# Side-chain replacements in an antibody Fv against an ArnR1-like winged helix-turn-helix domain

The starting design is an antibody Fv modelled against an archaeal ArnR1-like winged helix-turn-helix domain-containing protein. All structures and binding changes here are computational predictions, not measurements.

Target sequence: MHYKREGLDIIMMLLSSMKERRTITQIMHAARLDTRTSSKYVQILLKRGLIERIDDGGGRVCYNITEKGSRFLLLCEELKNILKDNASEEISLIYI

Starting Fv: VH: EVQLVQSGAEVKKPGESLKISCKGSGYTFTDFYMHWVRQAPGQRLEWMGSIEAATGETAYNQKFKDRFVFSLDTSVSTAYLQISSLKAEDTAVYYCARIDDLSLNYWGQGTTVTVSS VL: DIQMTQSPSSVSASVGDRVTITCSASQGIDWLVNWYQQKPGKAPKLLIYHASSLQSGVPSRFSGSGSGTDFTLTISSLQPEDFATYYCQYIELKDSTFGGGTKLEIK

Backbone model:
Amino acid sequence: MHYKREGLDIIMMLLSSMKERRTITQIMHAARLDTRTSSKYVQILLKRGLIERIDDGGGRVCYNITEKGSRFLLLCEELKNILKDNASEEISLIYI
Amino acid sequence: EVQLVQSGAEVKKPGESLKISCKGSGYTFTDFYMHWVRQAPGQRLEWMGSIEAATGETAYNQKFKDRFVFSLDTSVSTAYLQISSLKAEDTAVYYCARIDDLSLNYWGQGTTVTVSS
Amino acid sequence: DIQMTQSPSSVSASVGDRVTITCSASQGIDWLVNWYQQKPGKAPKLLIYHASSLQSGVPSRFSGSGSGTDFTLTISSLQPEDFATYYCQYIELKDSTFGGGTKLEIK
């Protein structure tokens, strides 16, 4: 369970960083991840259509969040906010 | 256009030193790692190591830790491979290659080094 | 520490044949595998990146497959210009290993 939540947090961080065009090296630095882990998540996000691969004209490959990826990130942020509110509501319901 | 242009062929004697240059153009040199690859006559490709152009941080294949030194001059967008105490077994073609998105999609033309008496 | 075992070391085939080259990693490397073509006297040329993605400008008769430890390069209909040596490669930013190569000879 904890391992799965860490994976979602990594995905959210990666998507947020790719609101601007990023190389794989920039993605690794932003997420503080090694090459294999960064590449693994990039491939997952590409396959799900949450990011797109862009050749930016200087032989430099970049990645950028898609419209679908932006919606996904927004929904994930909303879910995390609900969990914080649920924790507060759970405490309130206990005392009420 | 991305190009990597290496220095010319070298003929050396055992015990001498040499320094191969690899000048990058058509891209921001400091955004990428440069890799070095060796190929002895009739042999497979051998990865020698890498250098991060932004920091000068190196990683070497264990086989090449002692006599092989990577360096940079970022003011002229150039990577260097220095080989000291040359041996006959160092006879090979030496390539620089720029990594992009975890692949070597741009290669120098190669520098032929011949070490003989 | 990763070893890449490539087979066969050489193959002889006719124009139009389907050719398959394999590469095995000593441990799981996900899809961090590239394939290169090298012609005599030339630098290697990238064909396939990330195990199965075709590099721009490479003919569609080339394909790659596999993940984890076992990887395959396939040429679906061999052409005369495909005479070359082929290499698989495991690669990261700070580490890499090439396979032993496969020399493809056209009859």
């Amino acid at each position: 369970m904890h391992y799965k939540r860490e994976g979602l947090d990594i995905i959210m961080m990666l998507l947020s960083s790719m609101k601007e065009r990023r190389t794989i090296t920039q993605i690794m630095h932003a997420a503080r991840l090694d090459t294999r882990t960064s590449s693994k998540y990039v491939q997952i996000l590409l396959k799900r259509g949450l990011i797109e691969r862009i050749d930016d004209g200087g032989g430099r490959v970049c990645y950028n969040i898609t419209e679908k990826g932006s919606r996904f990130l927004l929904l994930c942020e909303e879910l995390k906010n609900i969990l914080k509110d649920n924790a507060s509501e759970e405490i309130s319901l206990i005392y009420i | 256009e991305v190009q990597l242009v290496q220095s010319g062929a070298e003929v050396k004697k055992p015990g001498e030193s040499l320094k191969i240059s690899c000048k990058g153009s058509g891209y921001t040199f400091t955004d990428f790692y440069m890799h070095w690859v060796r190929q002895a006559p009739g042999q497979r490709l051998e990865w020698m190591g890498s250098i991060e152009a932004a920091t000068g941080e190196t990683a070497y294949n264990q086989k090449f830790k002692d006599r092989f030194v990577f360096s940079l001059d970022t003011s002229v967008s150039t990577a260097y491979l220095q080989i000291s105490s040359l041996k006959a077994e160092d006879t090979a073609v030496y390539y620089c290659a720029r990594i992009d998105d975890l692949s070597l999609n741009y290669w120098g033309q190669g520098t032929t080094v011949t070490v003989s008496s | 520490d990763i070893q890449m075992t490539q087979s066969p070391s050489s193959v002889s085939a006719s124009v139009g044949d389907r050719v398959t080259i394999t590469c095995s990693a000593s441990q799981g490397i996900d899809w961090l595998v590239n394939w290169y073509q090298q012609k005599p006297g030339k630098a290697p040329k990238l064909l396939i990146y990330h195990a199965s993605s075709l590099q721009s400008g490479v003919p569609s008769r080339f394909s790659g497959s596999g993940s984890g430890t076992d990887f395959t390069l396939t040429i679906s209909s061999l052409q005369p210009e495909d005479f070359a040596t082929y290499y698989c490669q495991y690669i990261e930013l700070k580490d890499s290993t090439f396979g032993g190569g496969t020399k493809l000879e056209i009859k």

Numbering runs sequentially along each chain rather than following an antibody scheme. The heavy chain lies mainly against the target's strand residues Arg53 and Tyr63 and the loop carrying Gly59, Arg60 and Val61. The light chain mostly covers a helical face bearing target Thr35, Arg36, Lys40 and Gln43. Each mutant is built from and compared with the current lead, initially the starting design.

## Heavy-chain Asp31 to Glu, Phe32 to Ser, Arg98 to Val; light-chain His50 to Asn

Asp31 forms a salt bridge with target Arg60, against which Phe32 packs. Arg98 hydrogen-bonds to the target's Gly59 backbone, and His50 to its Gln43. The mutant is predicted to bind far more weakly. No reliable complex emerges, perhaps because Ser and Val are too short to hold the target loop.

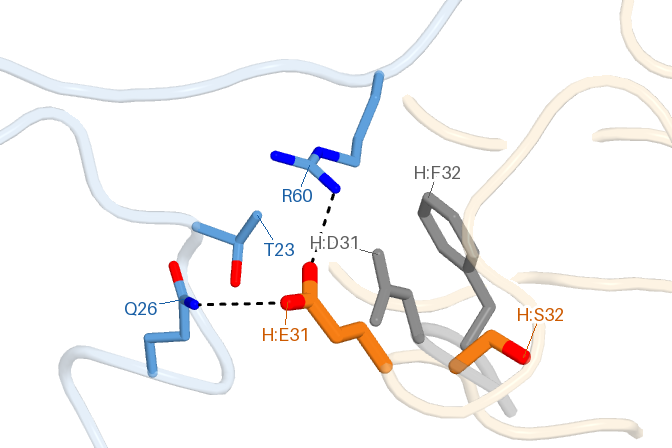
Heavy-chain Asp31 to Glu and Phe32 to Ser near target Arg60, with old side chains gray, new ones orange and target residues blue. The close-ups each come from a single predicted structure, whose polar contacts are dashed; the text follows the consensus of the predictions, so the two can differ.

## Heavy-chain Glu52 to Leu, Asp101 to Glu, Tyr106 to Asn; light-chain Leu32 to Phe

Asp101 pairs with target Arg53, hydrogen-bonds to Tyr63 and packs against Val61 and Tyr63. Leu32 rests on target Arg36, Tyr106 grazes target Gly59, and Glu52 has no lasting contact. Predicted affinity falls sharply, and the binding mode is uncertain. Glu keeps the charge at heavy-chain 101, but its extra methylene may misplace the carboxylate.

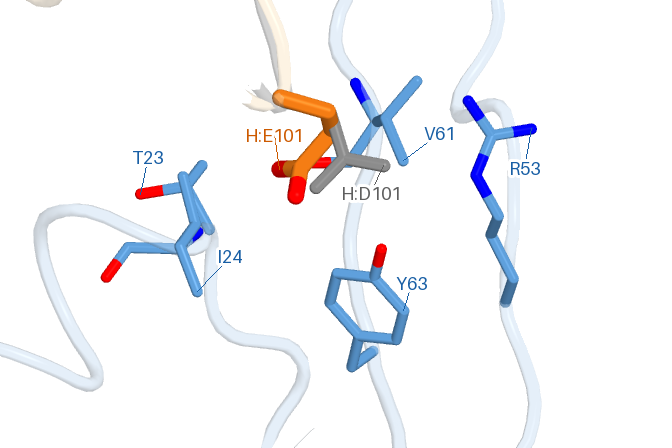
Heavy-chain Asp101 to Glu, overlaid on the earlier pose, with target Arg53, Val61 and Tyr63.

## Heavy-chain Asn105 to His; light-chain Tyr49 to Glu, Tyr90 to Gln, Glu92 to Gln

Framework Tyr49 packs against and hydrogen-bonds to target Arg53. Tyr90 brushes target Arg36, Glu92 rests on target Thr35, and Asn105 makes no persistent contact. The result is a large predicted loss, with no dependable placement. Removing aromatic rings beside target arginines may contribute.

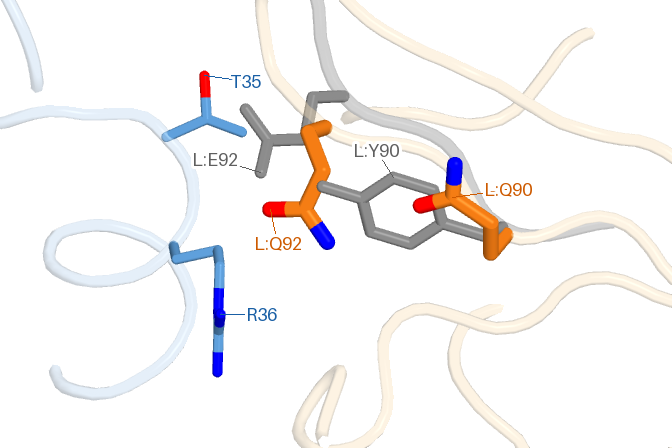
Light-chain Glu92 to Gln and Tyr90 to Gln, overlaid on the earlier pose, with target Thr35 and Arg36.

## Light-chain Asp30 to Trp, Leu32 to Ile, Tyr49 to Asp, Glu92 to Asp

Asp30 forms a salt bridge with target Arg36, which Leu32 also contacts. Tyr49 holds target Arg53, and Glu92 meets target Thr35. This mutant is predicted to bind worse. Trp30 packs against target Arg36 and Lys40, Ile32 spans Thr35, Arg36 and Ser39, and Asp92 hydrogen-bonds to Thr35, but Asp49 scarcely reaches Arg53. Losing the salt bridge and the tyrosine's support plausibly outweighs the new contacts.

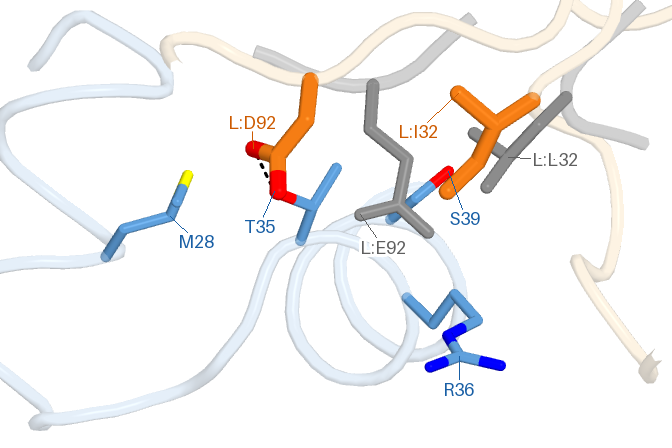
Light-chain Leu32 to Ile and Glu92 to Asp with target Thr35, Arg36 and Ser39.

## Heavy-chain Tyr27 to Phe, Asp31 to Ile, Asp101 to His; light-chain Glu92 to Asp

Asp31 and Asp101 pair with target Arg60 and Arg53, respectively. Tyr27 skims target Gly58, and Glu92 lies against target Thr35. Together the replacements are expected to reduce affinity greatly. The Fv finds no clear position, possibly because neither Ile nor His offers those arginines a negative charge.

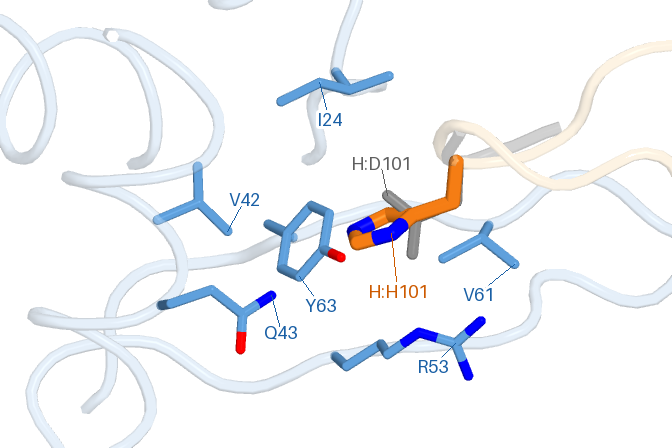
Heavy-chain Asp101 to His, overlaid on the earlier pose, with target Arg53, Val61 and Tyr63.

## Heavy-chain Gly26 to Asp, Phe32 to Tyr, Arg98 to Leu; light-chain Glu92 to Asn

Gly26, Arg98 and Phe32 meet the target loop at Gly58 (lightly), Gly59 and Arg60, respectively, while Glu92 contacts target Thr35. Predicted affinity falls steeply, leaving the complex unresolved. Leu cannot donate Arg98's side-chain hydrogen bond, although any of the replacements could be responsible.

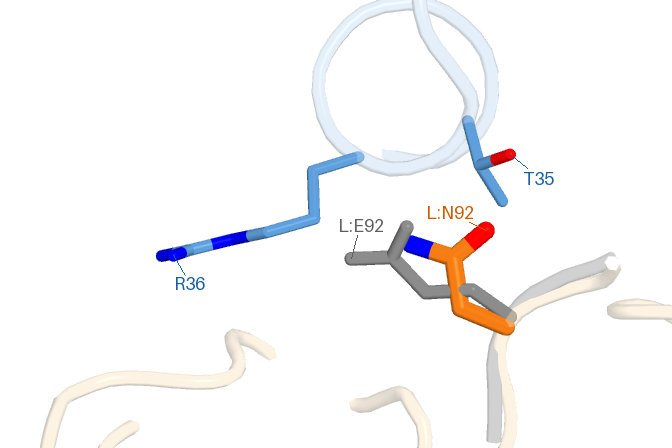
Light-chain Glu92 to Asn, overlaid on the earlier pose, with target Thr35 and Arg36.

## Light-chain Asp30 to Glu, Trp31 to Phe, Ser53 to Asn

Asp30 pairs with target Arg36, Trp31 packs against target Lys40 and Gln43, and Ser53 has no regular partner. The mutant is predicted to bind more tightly and becomes the current lead.

Glu30 trades the salt bridge for packing along target Arg36 and Lys40, Phe31 keeps the tryptophan's partners, and Asn53 just reaches target Gln43. Target Arg36 gains a hydrogen bond from light-chain Tyr90 and a salt bridge with light-chain Glu92. This fuller enclosure of the arginine may explain the gain, but no single replacement can be credited.

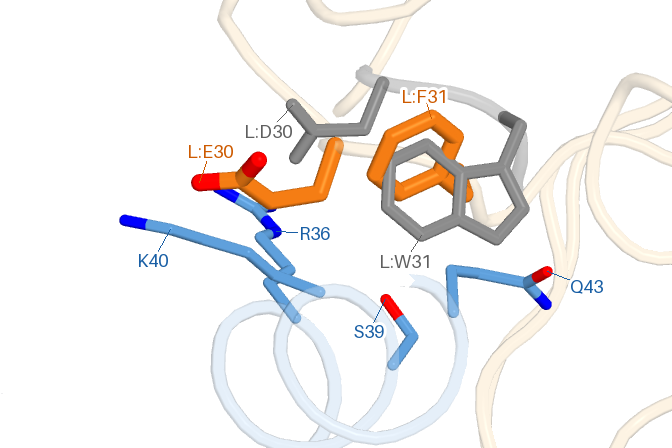
Light-chain Trp31 to Phe and Asp30 to Glu with target Arg36, Lys40 and Gln43.

## Heavy-chain Tyr27 to Phe, Asp101 to Asn, Leu102 to Met; light-chain His50 to Phe

Asp101 binds target Arg53 and Tyr63, and Leu102 packs against target Ile24 and Thr35. His50 hydrogen-bonds to target Gln43, while Tyr27 grazes target Gly58. A large predicted loss follows, without a trustworthy complex. Asn resembles Asp in shape but lacks its charge, and Phe cannot replace the histidine's hydrogen bond; both may matter.

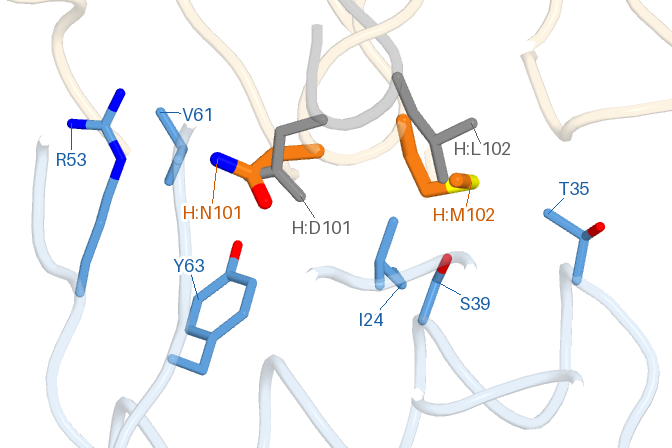
Heavy-chain Asp101 to Asn and Leu102 to Met with target Ile24, Thr35, Arg53 and Tyr63.

## Heavy-chain Ile99 to Leu, Asn105 to Asp; light-chain Glu30 to Gly, Phe31 to Gln

Glu30 and Phe31 together cover target Arg36, Lys40 and Gln43, whereas Ile99 and Asn105 have no stable partners. The mutant is predicted to bind much worse, and its placement is uncertain. Deleting one side chain and exchanging a ring for an amide probably strips packing from the target helix.

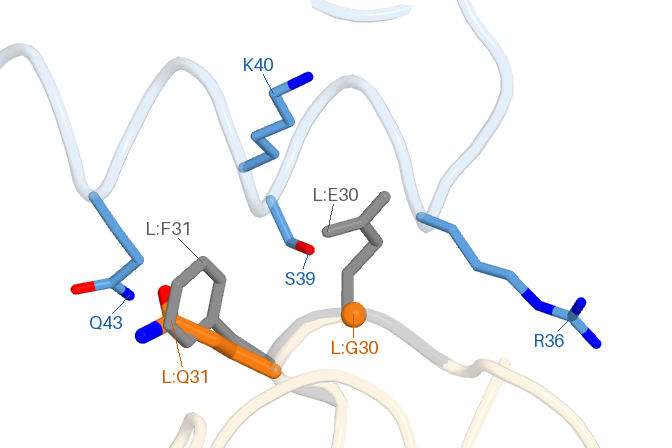
Light-chain Phe31 to Gln and Glu30 to Gly, overlaid on the earlier pose, with target Arg36, Lys40 and Gln43.

## Heavy-chain Asp100 to Trp, Leu102 to Gln; light-chain Phe31 to Ala, Leu32 to Tyr

Asp100 hydrogen-bonds to the target's Val61 backbone, and Leu102 contacts target Ile24 and Thr35. Phe31 covers target Lys40 and Gln43, and Leu32 now spans target Thr35, Arg36 and Ser39. Predicted affinity falls markedly. The Fv adopts a different orientation: Trp100 meets target Gly58, Gln102 hydrogen-bonds to target Asp55, and Ala31 and Tyr32 lose steady contact. Such changes in size and polarity likely spoil the original fit.

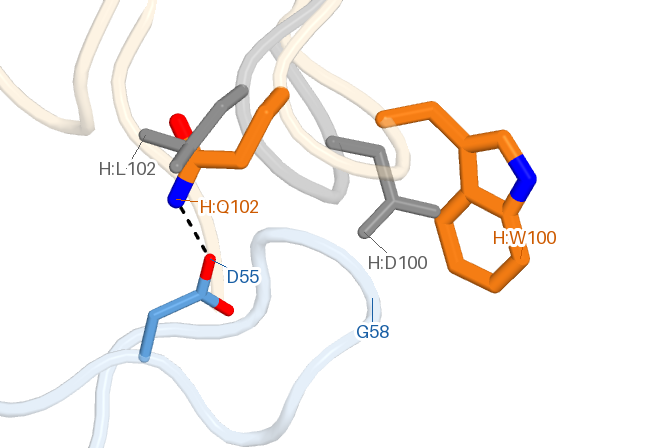
Heavy-chain Asp100 to Trp and Leu102 to Gln with target Asp55 and Gly58, the old binder overlaid on the new pose.

## Heavy-chain Thr28 to Ala; light-chain Glu30 to Arg, Tyr90 to Trp

Glu30 lies along target Arg36 and Lys40, Tyr90 hydrogen-bonds to that arginine, and Thr28 has no consistent contact. This combination is expected to reduce affinity severely and yields no well-defined complex. Arg30 would bring positive charge to an already basic patch, while Trp lacks the tyrosine hydroxyl.

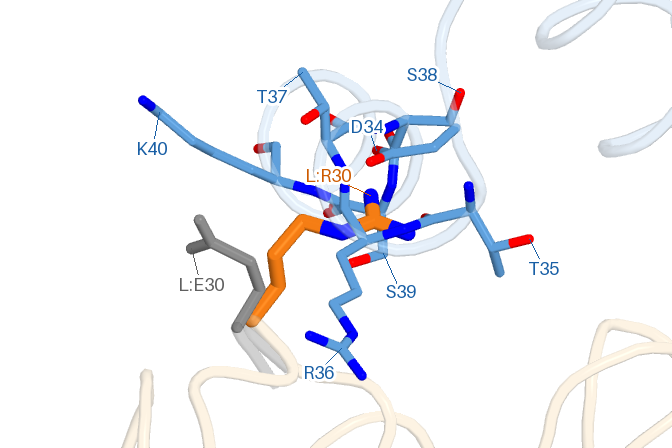
Light-chain Glu30 to Arg, overlaid on the earlier pose, with target Arg36 and Lys40.

## Heavy-chain Asp100 to Phe, Tyr106 to Thr; light-chain Phe31 to Glu, Leu93 to Ala

Asp100 binds the target's Val61 backbone, and Tyr106 brushes target Gly57. Phe31 rests on target Lys40 and Gln43, and Leu93 on target Met28. The mutant is predicted to bind far more weakly, with no settled orientation. Glu31 might suit the lysine's charge, but the loss of nonpolar packing and of Asp100's carboxylate may count for more.

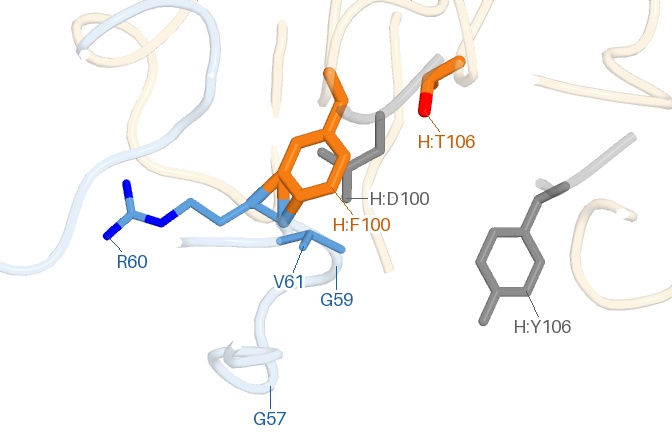
Heavy-chain Asp100 to Phe and Tyr106 to Thr with target Gly57, Arg60 and Val61.

## Heavy-chain Tyr27 to Asp; light-chain Leu32 to Ala, Glu92 to Gly

Leu32 and Glu92 both engage target Thr35 and Arg36, the glutamate pairing with the arginine, while Tyr27 skims target Gly58. The predicted loss is large, and the arrangement unclear. Truncating both light-chain side chains would probably leave a gap over the helix.

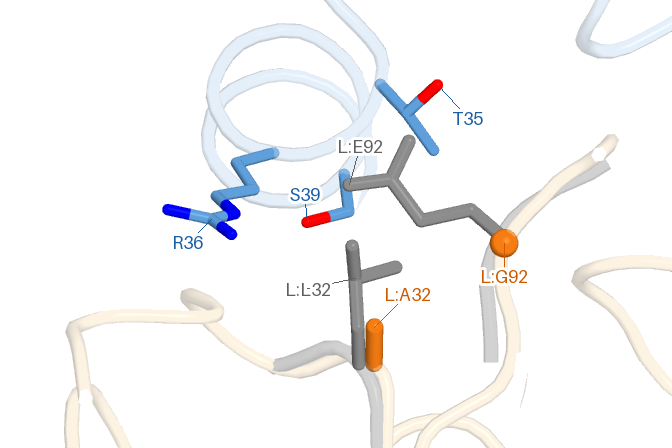
Light-chain Glu92 to Gly and Leu32 to Ala, overlaid on the earlier pose, with target Thr35, Arg36 and Ser39.

## Heavy-chain Tyr27 to Leu, Leu102 to Phe; light-chain Ile29 to Lys

Leu102 sits against target Ile24 and Thr35, while Tyr27 and Ile29 lightly touch target Gly58 and Arg36, respectively. Predicted affinity falls a long way, and no credible complex forms. Phe may be too bulky for the leucine's site, and Lys29 could repel target Arg36.

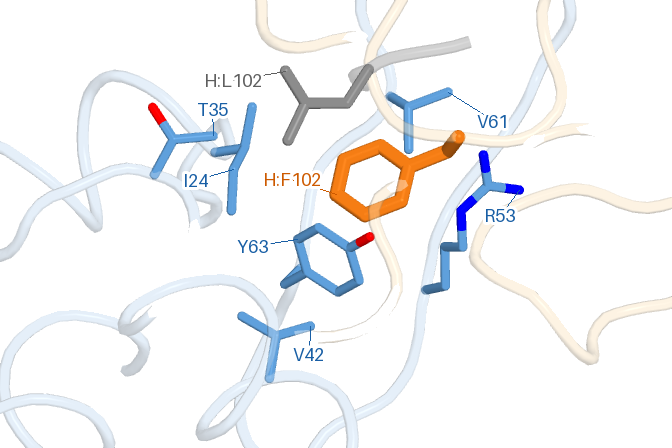
Heavy-chain Leu102 to Phe, overlaid on the earlier pose, with target Ile24 and Thr35.

## Heavy-chain Tyr27 to Lys, Thr28 to Asp, Asp31 to Glu; light-chain Tyr90 to Leu

Asp31 now packs against target Arg60, and Tyr90 hydrogen-bonds to target Arg36. Tyr27 grazes target Gly58, and Thr28 has no fixed partner. The mutant is predicted to bind far worse, in no definite position. Leu cannot keep the tyrosine's hydrogen bond, and the heavy-chain replacements may reshape CDR-H1.

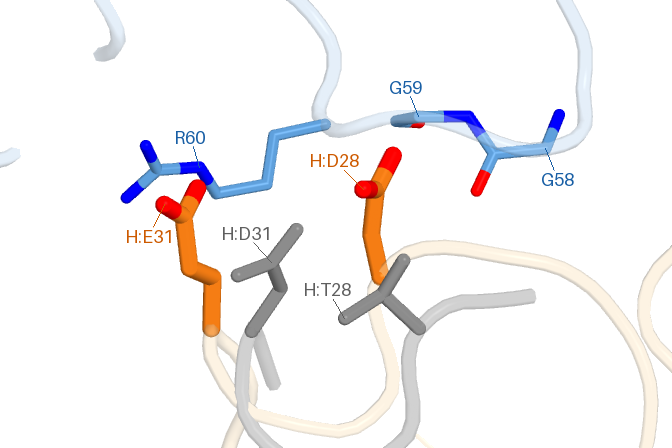
Heavy-chain Asp31 to Glu and Thr28 to Asp, overlaid on the earlier pose, with target Gly58, Gly59 and Arg60.

## Heavy-chain Asp31 to Ile, Asp101 to Ser; light-chain Tyr49 to Trp, Tyr90 to Phe

Asp101 and Tyr49 jointly hold target Arg53, Asp31 contacts target Arg60, and Tyr90 binds target Arg36. These replacements are expected to reduce affinity strongly, and the binding mode is undetermined. Removing the carboxylates and tyrosine hydroxyls likely deprives the arginines of polar partners.

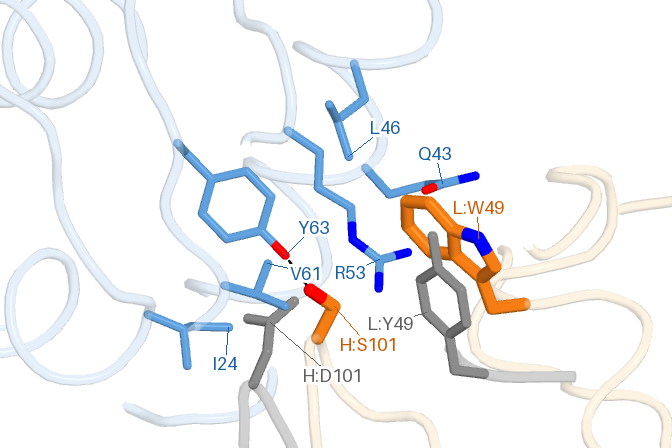
Heavy-chain Asp101 to Ser and light-chain Tyr49 to Trp with target Arg53, Val61 and Tyr63.

## Heavy-chain Glu57 to Gly; light-chain Ile29 to Val, Ser52 to Asp, Glu92 to Asp

Glu92 contacts target Thr35 and pairs with target Arg36, which Ile29 brushes. Neither Glu57 nor Ser52 has a lasting contact. Predicted affinity rises, and this mutant becomes the current lead.

Asp52 forms a new salt bridge with target Lys47, and Asp92 exchanges the Arg36 salt bridge for a hydrogen bond to target Thr35. Val29 still brushes the arginine, Gly57 stays unengaged, and the hydrogen bond from light-chain His50 to target Gln43 shifts to a backbone one. The new charge pair is a plausible cause, though it is not isolated. Asp92 also appears in two mutants with predicted losses, so it guarantees nothing.

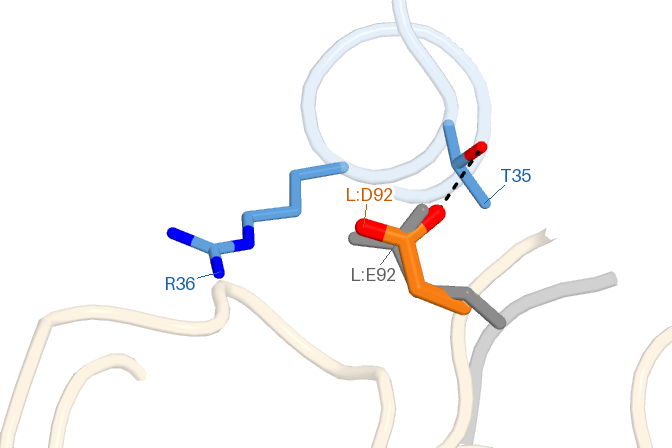
Light-chain Glu92 to Asp with target Thr35 and Arg36.

## Heavy-chain Ala54 to Glu, Ile99 to Leu; light-chain Glu30 to Asp

Glu30 packs along target Arg36 and Lys40, while Ala54 and Ile99 make no persistent contact. The mutant is predicted to bind more weakly. Asp30 touches the arginine but no longer the lysine, and Glu54 and Leu99 remain unengaged. The shorter reach may be responsible, though indirect heavy-chain effects cannot be excluded.

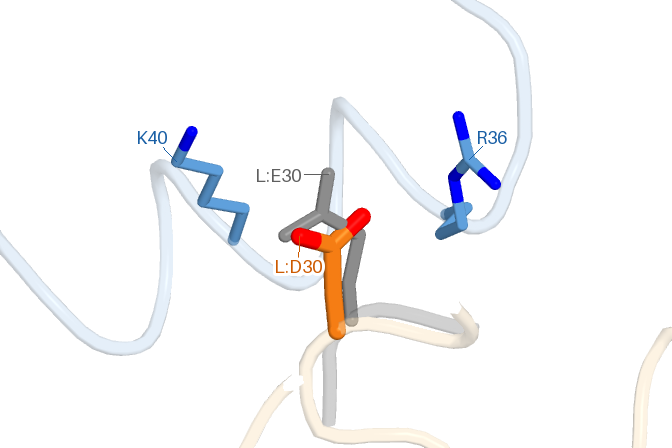
Light-chain Glu30 to Asp with target Arg36 and Lys40.

## The final design and the target's preferences

The best design carries heavy-chain Glu57 to Gly and light-chain Ile29 to Val, Asp30 to Glu, Trp31 to Phe, Ser52 to Asp, Ser53 to Asn and Glu92 to Asp. It is predicted to bind far more tightly than the starting design, through a confidently modelled interface.

Final Fv: VH: EVQLVQSGAEVKKPGESLKISCKGSGYTFTDFYMHWVRQAPGQRLEWMGSIEAATGGTAYNQKFKDRFVFSLDTSVSTAYLQISSLKAEDTAVYYCARIDDLSLNYWGQGTTVTVSS VL: DIQMTQSPSSVSASVGDRVTITCSASQGVEFLVNWYQQKPGKAPKLLIYHADNLQSGVPSRFSGSGSGTDFTLTISSLQPEDFATYYCQYIDLKDSTFGGGTKLEIK

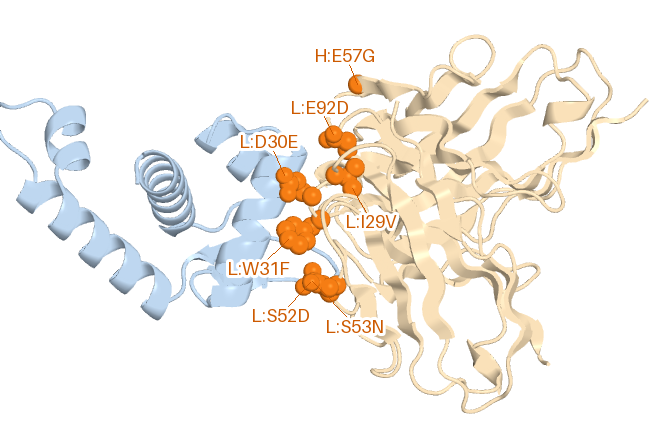
The final complex, with the target pale blue, the binder pale orange and side chains that differ from the start as orange spheres.

Because every mutant combines replacements, preferences at single positions are inferences. Against the target's strands and loop, the predictions favor short carboxylates at heavy-chain 100 and 101, for the Val61 backbone and for Arg53 and Tyr63. Light-chain Tyr49 supports target Arg53, and heavy-chain Asp31 and Phe32 cover target Arg60.

Along the target's helices, they favor leucines at heavy-chain 102 (Ile24, Thr35), light-chain 32 (Thr35, Arg36, Ser39) and light-chain 93 (Met28). The light chain also supplies a long acidic side chain at 30 for Arg36 and Lys40, an aromatic ring at 31 for Lys40 and Gln43, and a carboxylate at 52 for Lys47. Its His50 and Asn53 hydrogen-bond to target Gln43, Tyr90 to target Arg36, and Asp92 to target Thr35.

The predictions disfavor altering heavy-chain Asp100, Asp101 or Leu102, replacing light-chain Tyr49 or Tyr90, truncating side chains that pack against the helices, and placing positive charge near target Arg36 and Lys40.